Scientist: A lone methionine sits among acidic and small residues at this site on a helix-turn-helix transcriptional regulator from Mycobacteriales. We start with a 94-residue minibinder.

Target: MPVPEASLSPQQRKERKMRRDAVGAAIRRARESANMTQDELADASGLSRPSIARIELGTSGVQIDRLFELADAMSTTPSALLADAERELARHNRP

Starting binder: PSRRERERRREAAREIYRAAARVFQRLLERFAEEARRRGGGGEELQREAERALRREFLVFLAAFLRARASRRWIRYLIRLYIFHLRLMRRALRS

Co-folded model of the target and the binder:
């Protein structure tokens, strides 16, 4: 279990949410670029469709093993997904 | 079929699909690189690429049939094949 939510500062909670949003958006973009529905990605990755929906919306984080499975299903790599997410986060940090 | 057997068949089908996706992507990358080396794709390279993609599609179709995968996986494979065919044609267009 990562650091309990109760021990996080408001800024730490916001940063976690921003990262979840960025990673989820990167996954959604990759899925759409691969021309896959959420159901197809669920079947190909082994995750449930509701889990994919929550991950894409940023309401749930994605564990590393699951990130590899999603990337494999979409014919991409975790590094490509994270690079896309980091670019999104960099835009938010610009003045 | 038992719950465990259905789960095993789904897992086998998933692995076949993931392999197909990887092979189609590697073919796309290989032929796109070859086109760049030649200074353009040309019709002959495009025909060769489409033949290669079709051959792999048939290999994976046979694999799904041998695994007795449900019809949804064949639909997924066809969709994957058409998607990569379109990408291949775009990548090799001069």
């Amino acid at each position: 279990m990562p650091v309990p939510e109760a021990s996080l500062s408001p800024q730490q909670r916001k940063e976690r949410k921003m990262r979840r949003d960025a990673v989820g958006a990167a996954i959604r973009r990759a899925r759409e670029s691969a021309n896959m529905t959420q159901d197809e990605l669920a079947d190909a990755s082994g995750l449930s469709r509701p889990s994919i929906a929550r991950i894409e919306l940023g309401t749930s984080g994605v564990q590393i093993d699951r990130l590899f499975e999603l990337a494999d299903a979409m014919s991409t790599t975790p590094s490509a997904l994270l690079a896309d997410a980091e670019r999104e986060l960099a835009r938010h940090n610009r003045p | 079929p038992s719950r465990r057997e259905r789960e095993r068949r789904r897992e086998a089908a998933r692995e076949i699909y993931r392999a197909a996706a990887r092979v189609f992507q590697r073919l796309l990358e290989r032929f796109a690189e070859e086109a760049r080396r030649r200074g353009g794709g040309g019709e002959e390279l495009q025909r060769e690429a489409e033949r290669a993609l079709r051959r792999e599609f048939l290999v994976f179709l046979a694999a799904f049939l041998r695994a007795r995968a449900s019809r949804r996986w064949i639909r997924y494979l066809i969709r994957l094949y058409i998607f990569h065919l379109r990408l291949m044609r775009r990548a090799l267009r001069s």

Colleague: The structures and outcomes here all come from prediction, so real binding may differ. The starting binder has no reliable pose, and is the first incumbent, the design each mutant is compared with.

Scientist: What about W73N with F83T, replacing two aromatics in binder helix 3 that have no defined contacts?

Colleague: Predicted affinity decreases. With neither design placed reliably, contacts cannot explain why.

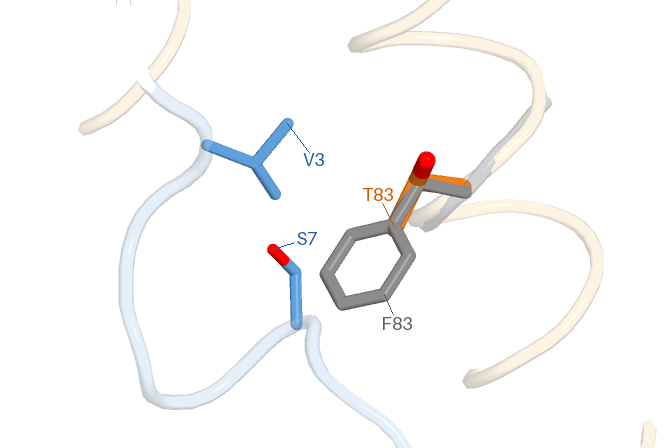
F83T near target V3 and S7, with the old side chain gray, the new one orange and target residues blue. Throughout, dashed lines are the polar contacts of just the one model drawn; the text counts only contacts that most of the models share.

Scientist: And A21G, removing a methyl in helix 1, also without defined contacts?

Colleague: The predicted effect is positive, and this becomes the incumbent. A pose emerges with G21 grazing target S75. Losing the methyl may let the helix approach more closely.

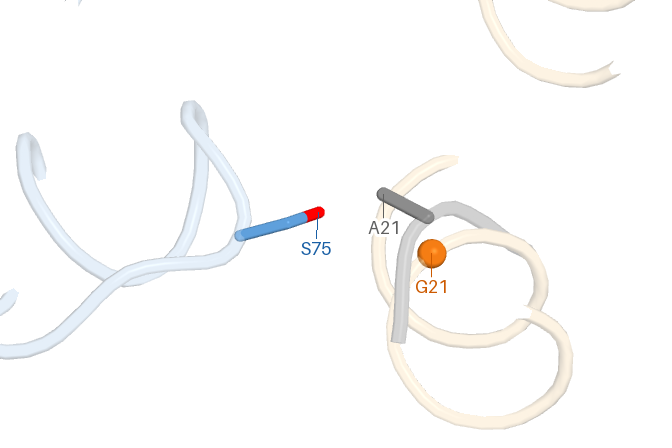
A21G beside target S75.

Scientist: V23A trims a helix 1 residue that makes no consistent contact.

Colleague: Predicted affinity is essentially unchanged, so the incumbent stays. A23 is also uninvolved, though binder R14 gains packing against target S45.

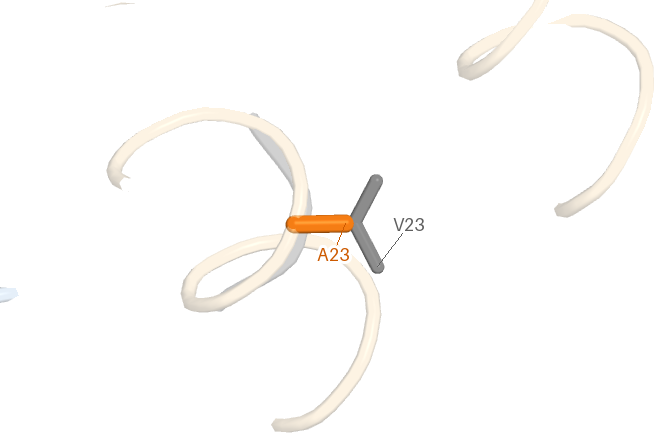
V23A, with no target residue close enough to draw.

Scientist: R10, in the same helix, has no lasting contact either. What does R10Y do?

Colleague: It is computed to be strongly unfavorable, and the pose becomes uncertain. The contacts offer no explanation, though losing positive charge near an acidic surface could matter.

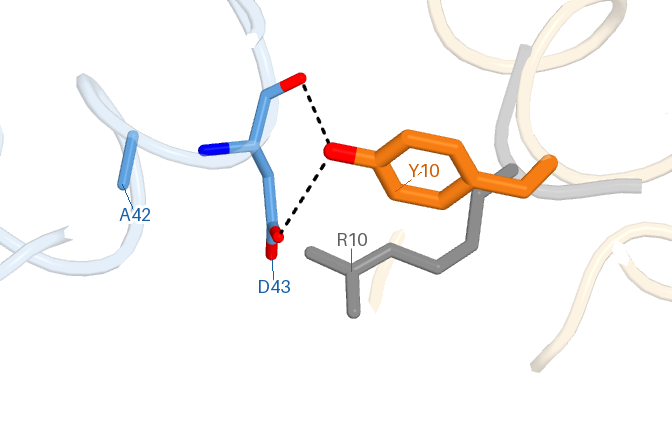
R10Y near target A42 and D43.

Scientist: R22Y replaces a helix 1 arginine that forms a salt bridge with target D72.

Colleague: Predicted affinity decreases, and no dependable pose remains. Tyrosine is neutral, so the lost charge pair is the likely cause.

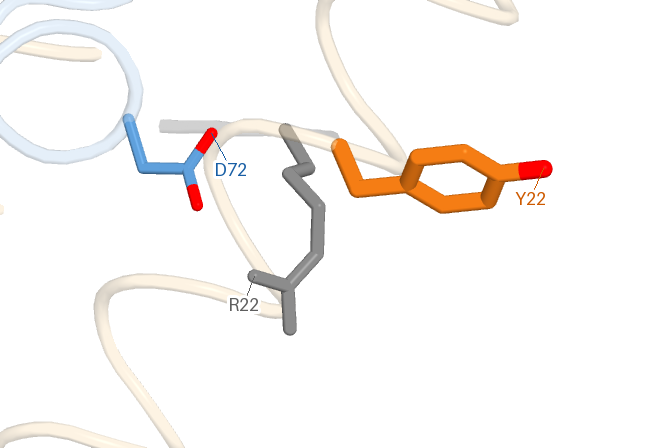
R22Y beside target D72.

Scientist: How about R30E with F83H? R30 in helix 1 has no regular partner, while F83 packs against target S33 and A34.

Colleague: The pair is computed to be favorable and is carried forward. E30 stays out of contact. H83 hydrogen-bonds to the backbone of target S33 and rests against A34 and N35. A polar ring plausibly suits that helix end, but the two edits cannot be separated.

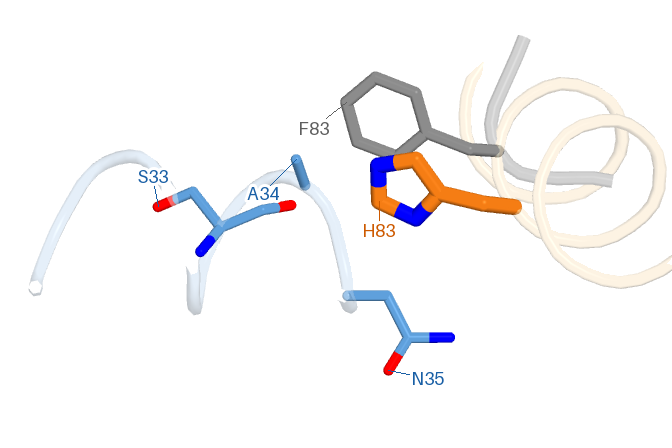
F83H with target S33, A34 and N35.

Scientist: Y17H puts a smaller ring in helix 1, where tyrosine lies against target A44.

Colleague: Predicted affinity decreases sharply, with no reliable placement. In this incumbent, the pose may depend on tyrosine's larger packing surface.

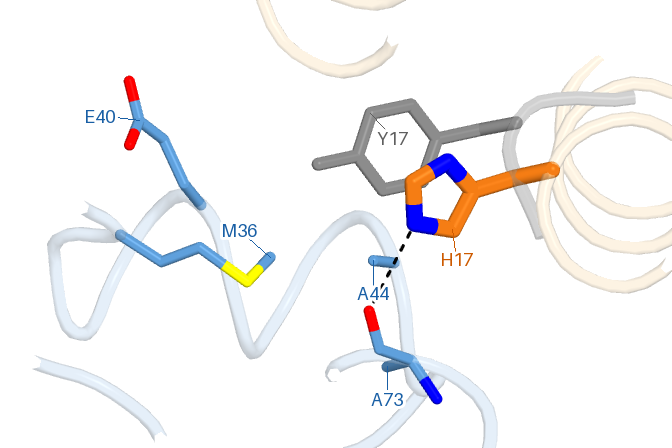
Y17H among target M36, E40, A44 and A73.

Scientist: What about Y17D with G21A, changing that contact with target A44 and the light touch on target S75?

Colleague: The predicted effect is strongly negative, and the pose is lost. Aspartate brings negative charge near target E40, while alanine restores the methyl of the unplaced starting design. Either could be responsible.

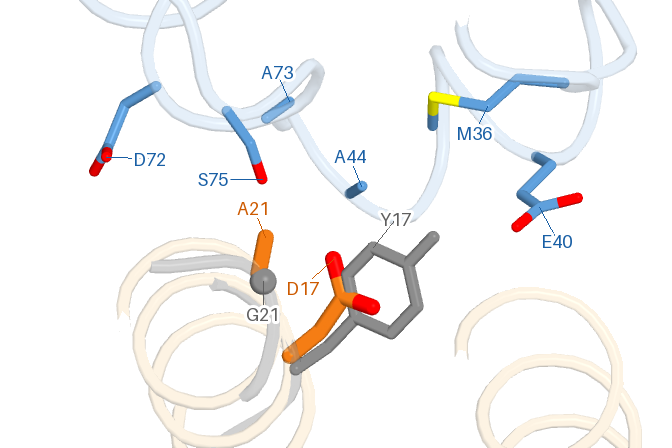
Y17D and G21A with target M36, E40, A44, D72, A73 and S75.

Scientist: Take R14E with Y76F. In helix 1, R14 hydrogen-bonds to the backbone of target D43 and packs against A44 and G46. In helix 3, Y76 lies against target E40 and D43, hydrogen-bonding to D43.

Colleague: Together they are computed to be very unfavorable, leaving no clear pose. Both edits remove hydrogen-bond donors aimed at target D43, and glutamate may add repulsion.

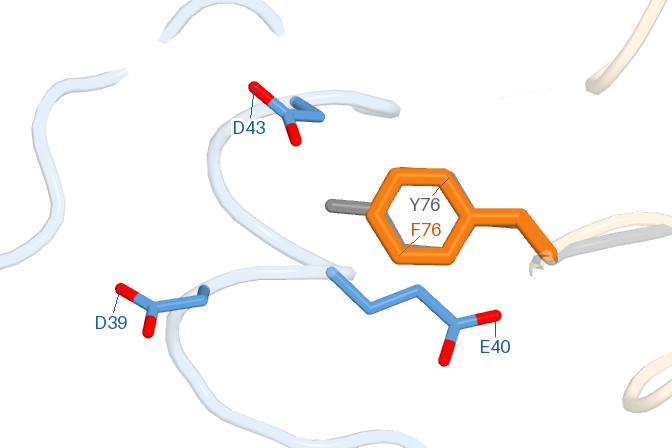
Y76F near target D39, E40 and D43.

Scientist: R79K keeps the charge in helix 3, where arginine bonds to the backbone of target N35 and forms a salt bridge with E40.

Colleague: Predicted affinity increases, making this the incumbent. K79 keeps both interactions and adds packing against target N35. Its smaller charged group may fit that loop more easily.

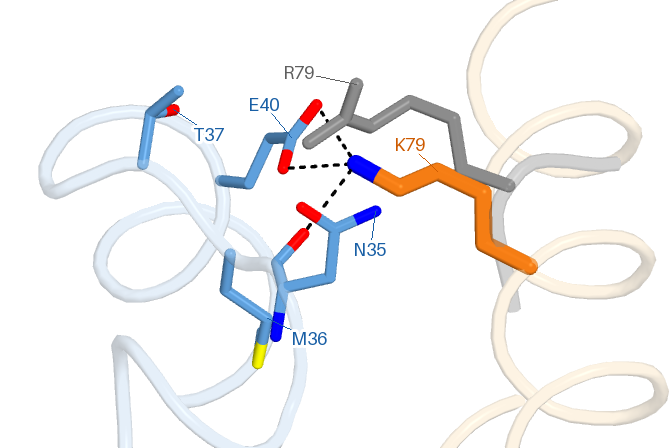
R79K with target N35, M36, T37 and E40.

Scientist: And R14Q with Y76F? Both old residues still hydrogen-bond to target D43 and pack around it.

Colleague: There is a large decrease in predicted affinity, and the binder's position is unresolved. Glutamine avoids the charge reversal yet does not rescue the pair. Since both mutants contain Y76F, the missing hydroxyl could account for both.

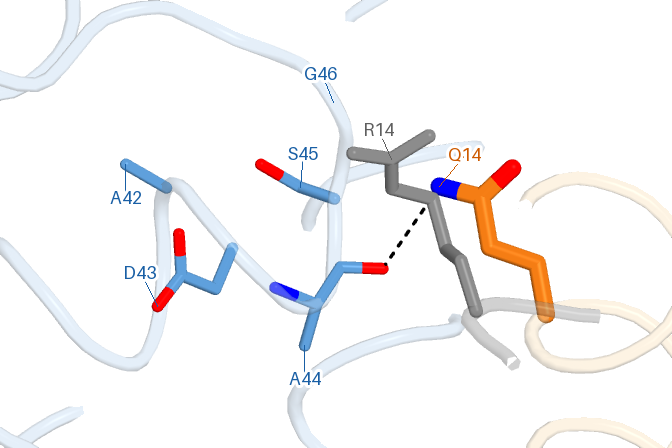
R14Q near target D43, A44, S45 and G46.

Scientist: R14L with K79T leaves Y76 alone. It changes the arginine on target D43, A44 and G46, and the lysine on target N35 and E40.

Colleague: The predicted effect is heavily negative, without a settled pose. Leucine cannot make the side-chain hydrogen bond, and threonine cannot make the salt bridge. Either loss may be enough.

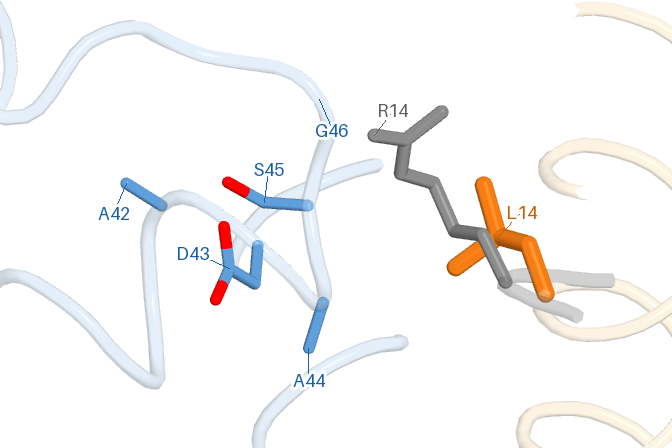
R14L near target D43, A44, S45 and G46.

Scientist: What of Y76W with H83D? Y76 sits on target E40 and D43, and H83 now just packs against target A34.

Colleague: That mutant is computed to be highly unfavorable and cannot be placed with confidence. Tryptophan is bulkier and positions its donor differently, while aspartate swaps a ring for a negative charge. Their shares are unknown.

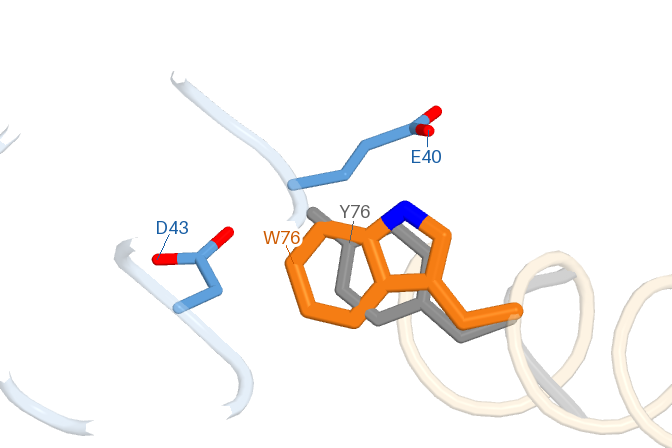
Y76W beside target E40 and D43.

Scientist: H84M changes a helix 3 histidine that only brushes target S75.

Colleague: The predicted effect is positive, so the incumbent takes M84, which packs against target S75. Binder Y17 gains packing and a backbone hydrogen bond at target A73, and the G21 backbone now bonds to S75. Flexible methionine may let both helices settle closer.

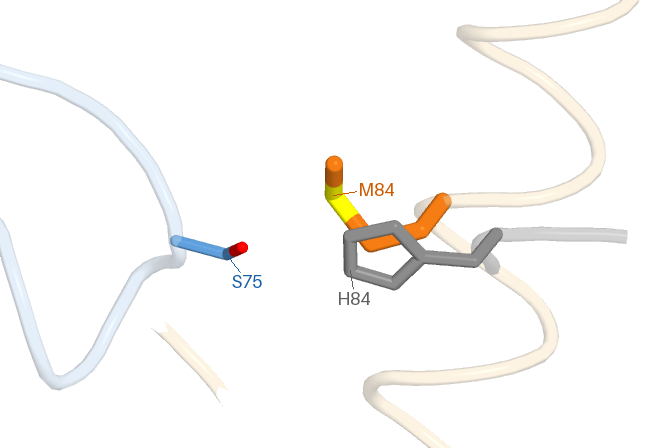
H84M beside target S75.

Scientist: And Y76E alone, at the tyrosine that packs on target E40 and D43 and bonds to D43?

Colleague: Predicted affinity decreases steeply, and the pose is no longer credible. Glutamate would face two target carboxylates, probably trading a hydrogen bond for repulsion.

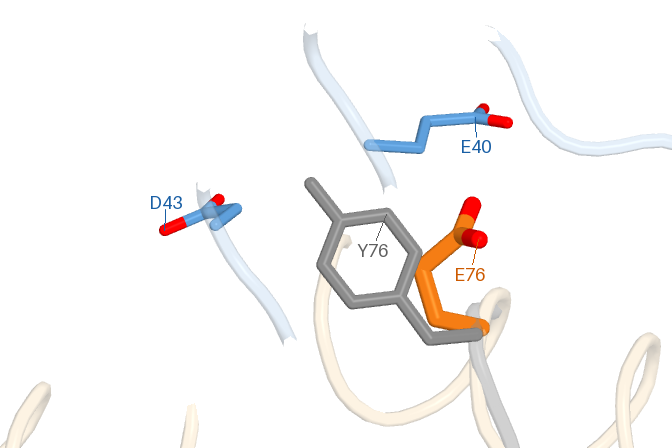
Y76E beside target E40 and D43.

Scientist: R18E reverses a charge in helix 1. The arginine bonds to the backbone of target S45 and lies against E69 and D72.

Colleague: It is computed to be severely unfavorable, with no trustworthy pose. Glutamate cannot donate that bond, and its acidic neighbors on the target likely repel it.

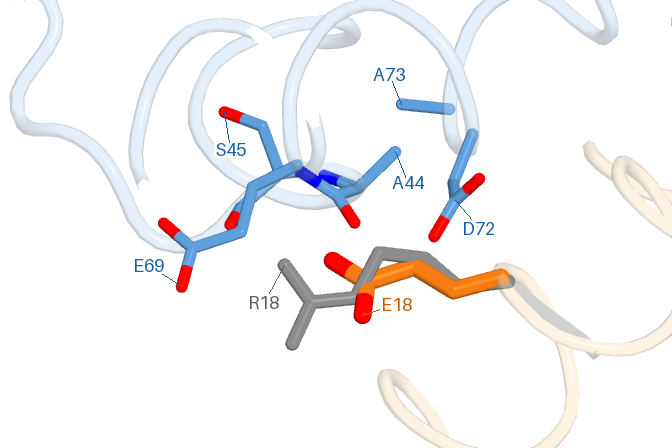
R18E among target A44, S45, E69, D72 and A73.

Scientist: Consider R14L with Q25M, both in helix 1. R14 bonds to target D43 and packs on A44, S45 and G46. Q25 lies along target S75, T76 and T77, with a backbone hydrogen bond to S75.

Colleague: The predicted effect is strongly negative, and the pose dissolves. Both edits put hydrophobic side chains against polar groups. Every mutant lacking R14 fares badly, which suggests it matters, but each carries a second edit.

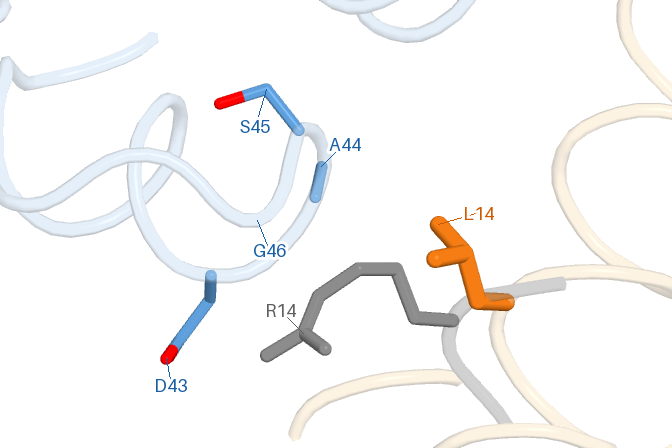
R14L near target D43, A44, S45 and G46.

Scientist: What about Y17H with L87Q? Y17 packs against target A44 and A73 and bonds to the A73 backbone. L87, in helix 3, has no steady contact.

Colleague: Predicted affinity increases, and both edits join the incumbent. H17 keeps tyrosine's contacts and Q87 grazes target S33. Binder L80 gains packing on the target's methionine, M74, while R14 loses its packing on target S45. Y17H alone was strongly unfavorable in an earlier prediction, so L87Q, or the intervening R79K and H84M, may make histidine acceptable.

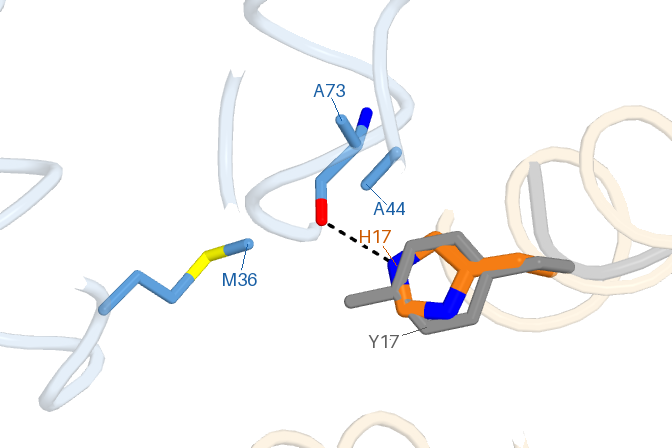
Y17H with target M36, A44 and A73.

Scientist: Which design is best overall?

Colleague: This last incumbent, carrying Y17H, A21G, R30E, R79K, F83H, H84M and L87Q. Its predicted affinity is far above that of the start, and its modelled interface is confident.

Final binder: PSRRERERRREAAREIHRAAGRVFQRLLEEFAEEARRRGGGGEELQREAERALRREFLVFLAAFLRARASRRWIRYLIKLYIHMLRQMRRALRS

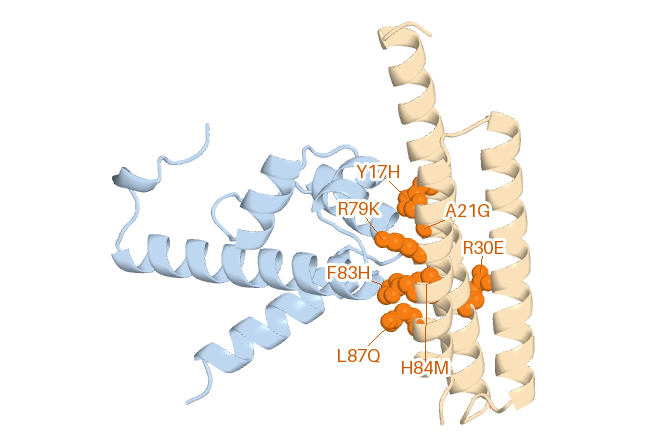
The final complex, with the target pale blue, the binder pale orange and side chains that differ from the start as orange spheres.

Scientist: So what does this target want from a binder?

Colleague: The predictions favor two helices that meet its acidic residues and exposed backbone with positive charges and hydrogen-bond donors. In helix 1, that means R14 at the backbone of target D43, R18 at target S45 and D72, and R22 paired with D72. In helix 3, it means Y76 bonding to target D43 and K79 bridging target N35 and E40. Binder R72 also pairs with D43, though no mutant tests it.

Around target S75, they favor a close fit, with tiny G21, polar Q25, flexible M84, and L80 reaching target M74. Binder W73 covers target D43 and A44, and the polar ring of H83 suits target S33 and A34. Binder position 17 takes a ring against target A44 and A73, with histidine working only in the later setting.

They disfavor acidic side chains at binder positions 18 and 76, tyrosine in place of R10 or R22, and combinations that strip away the donors facing target D43 and E40.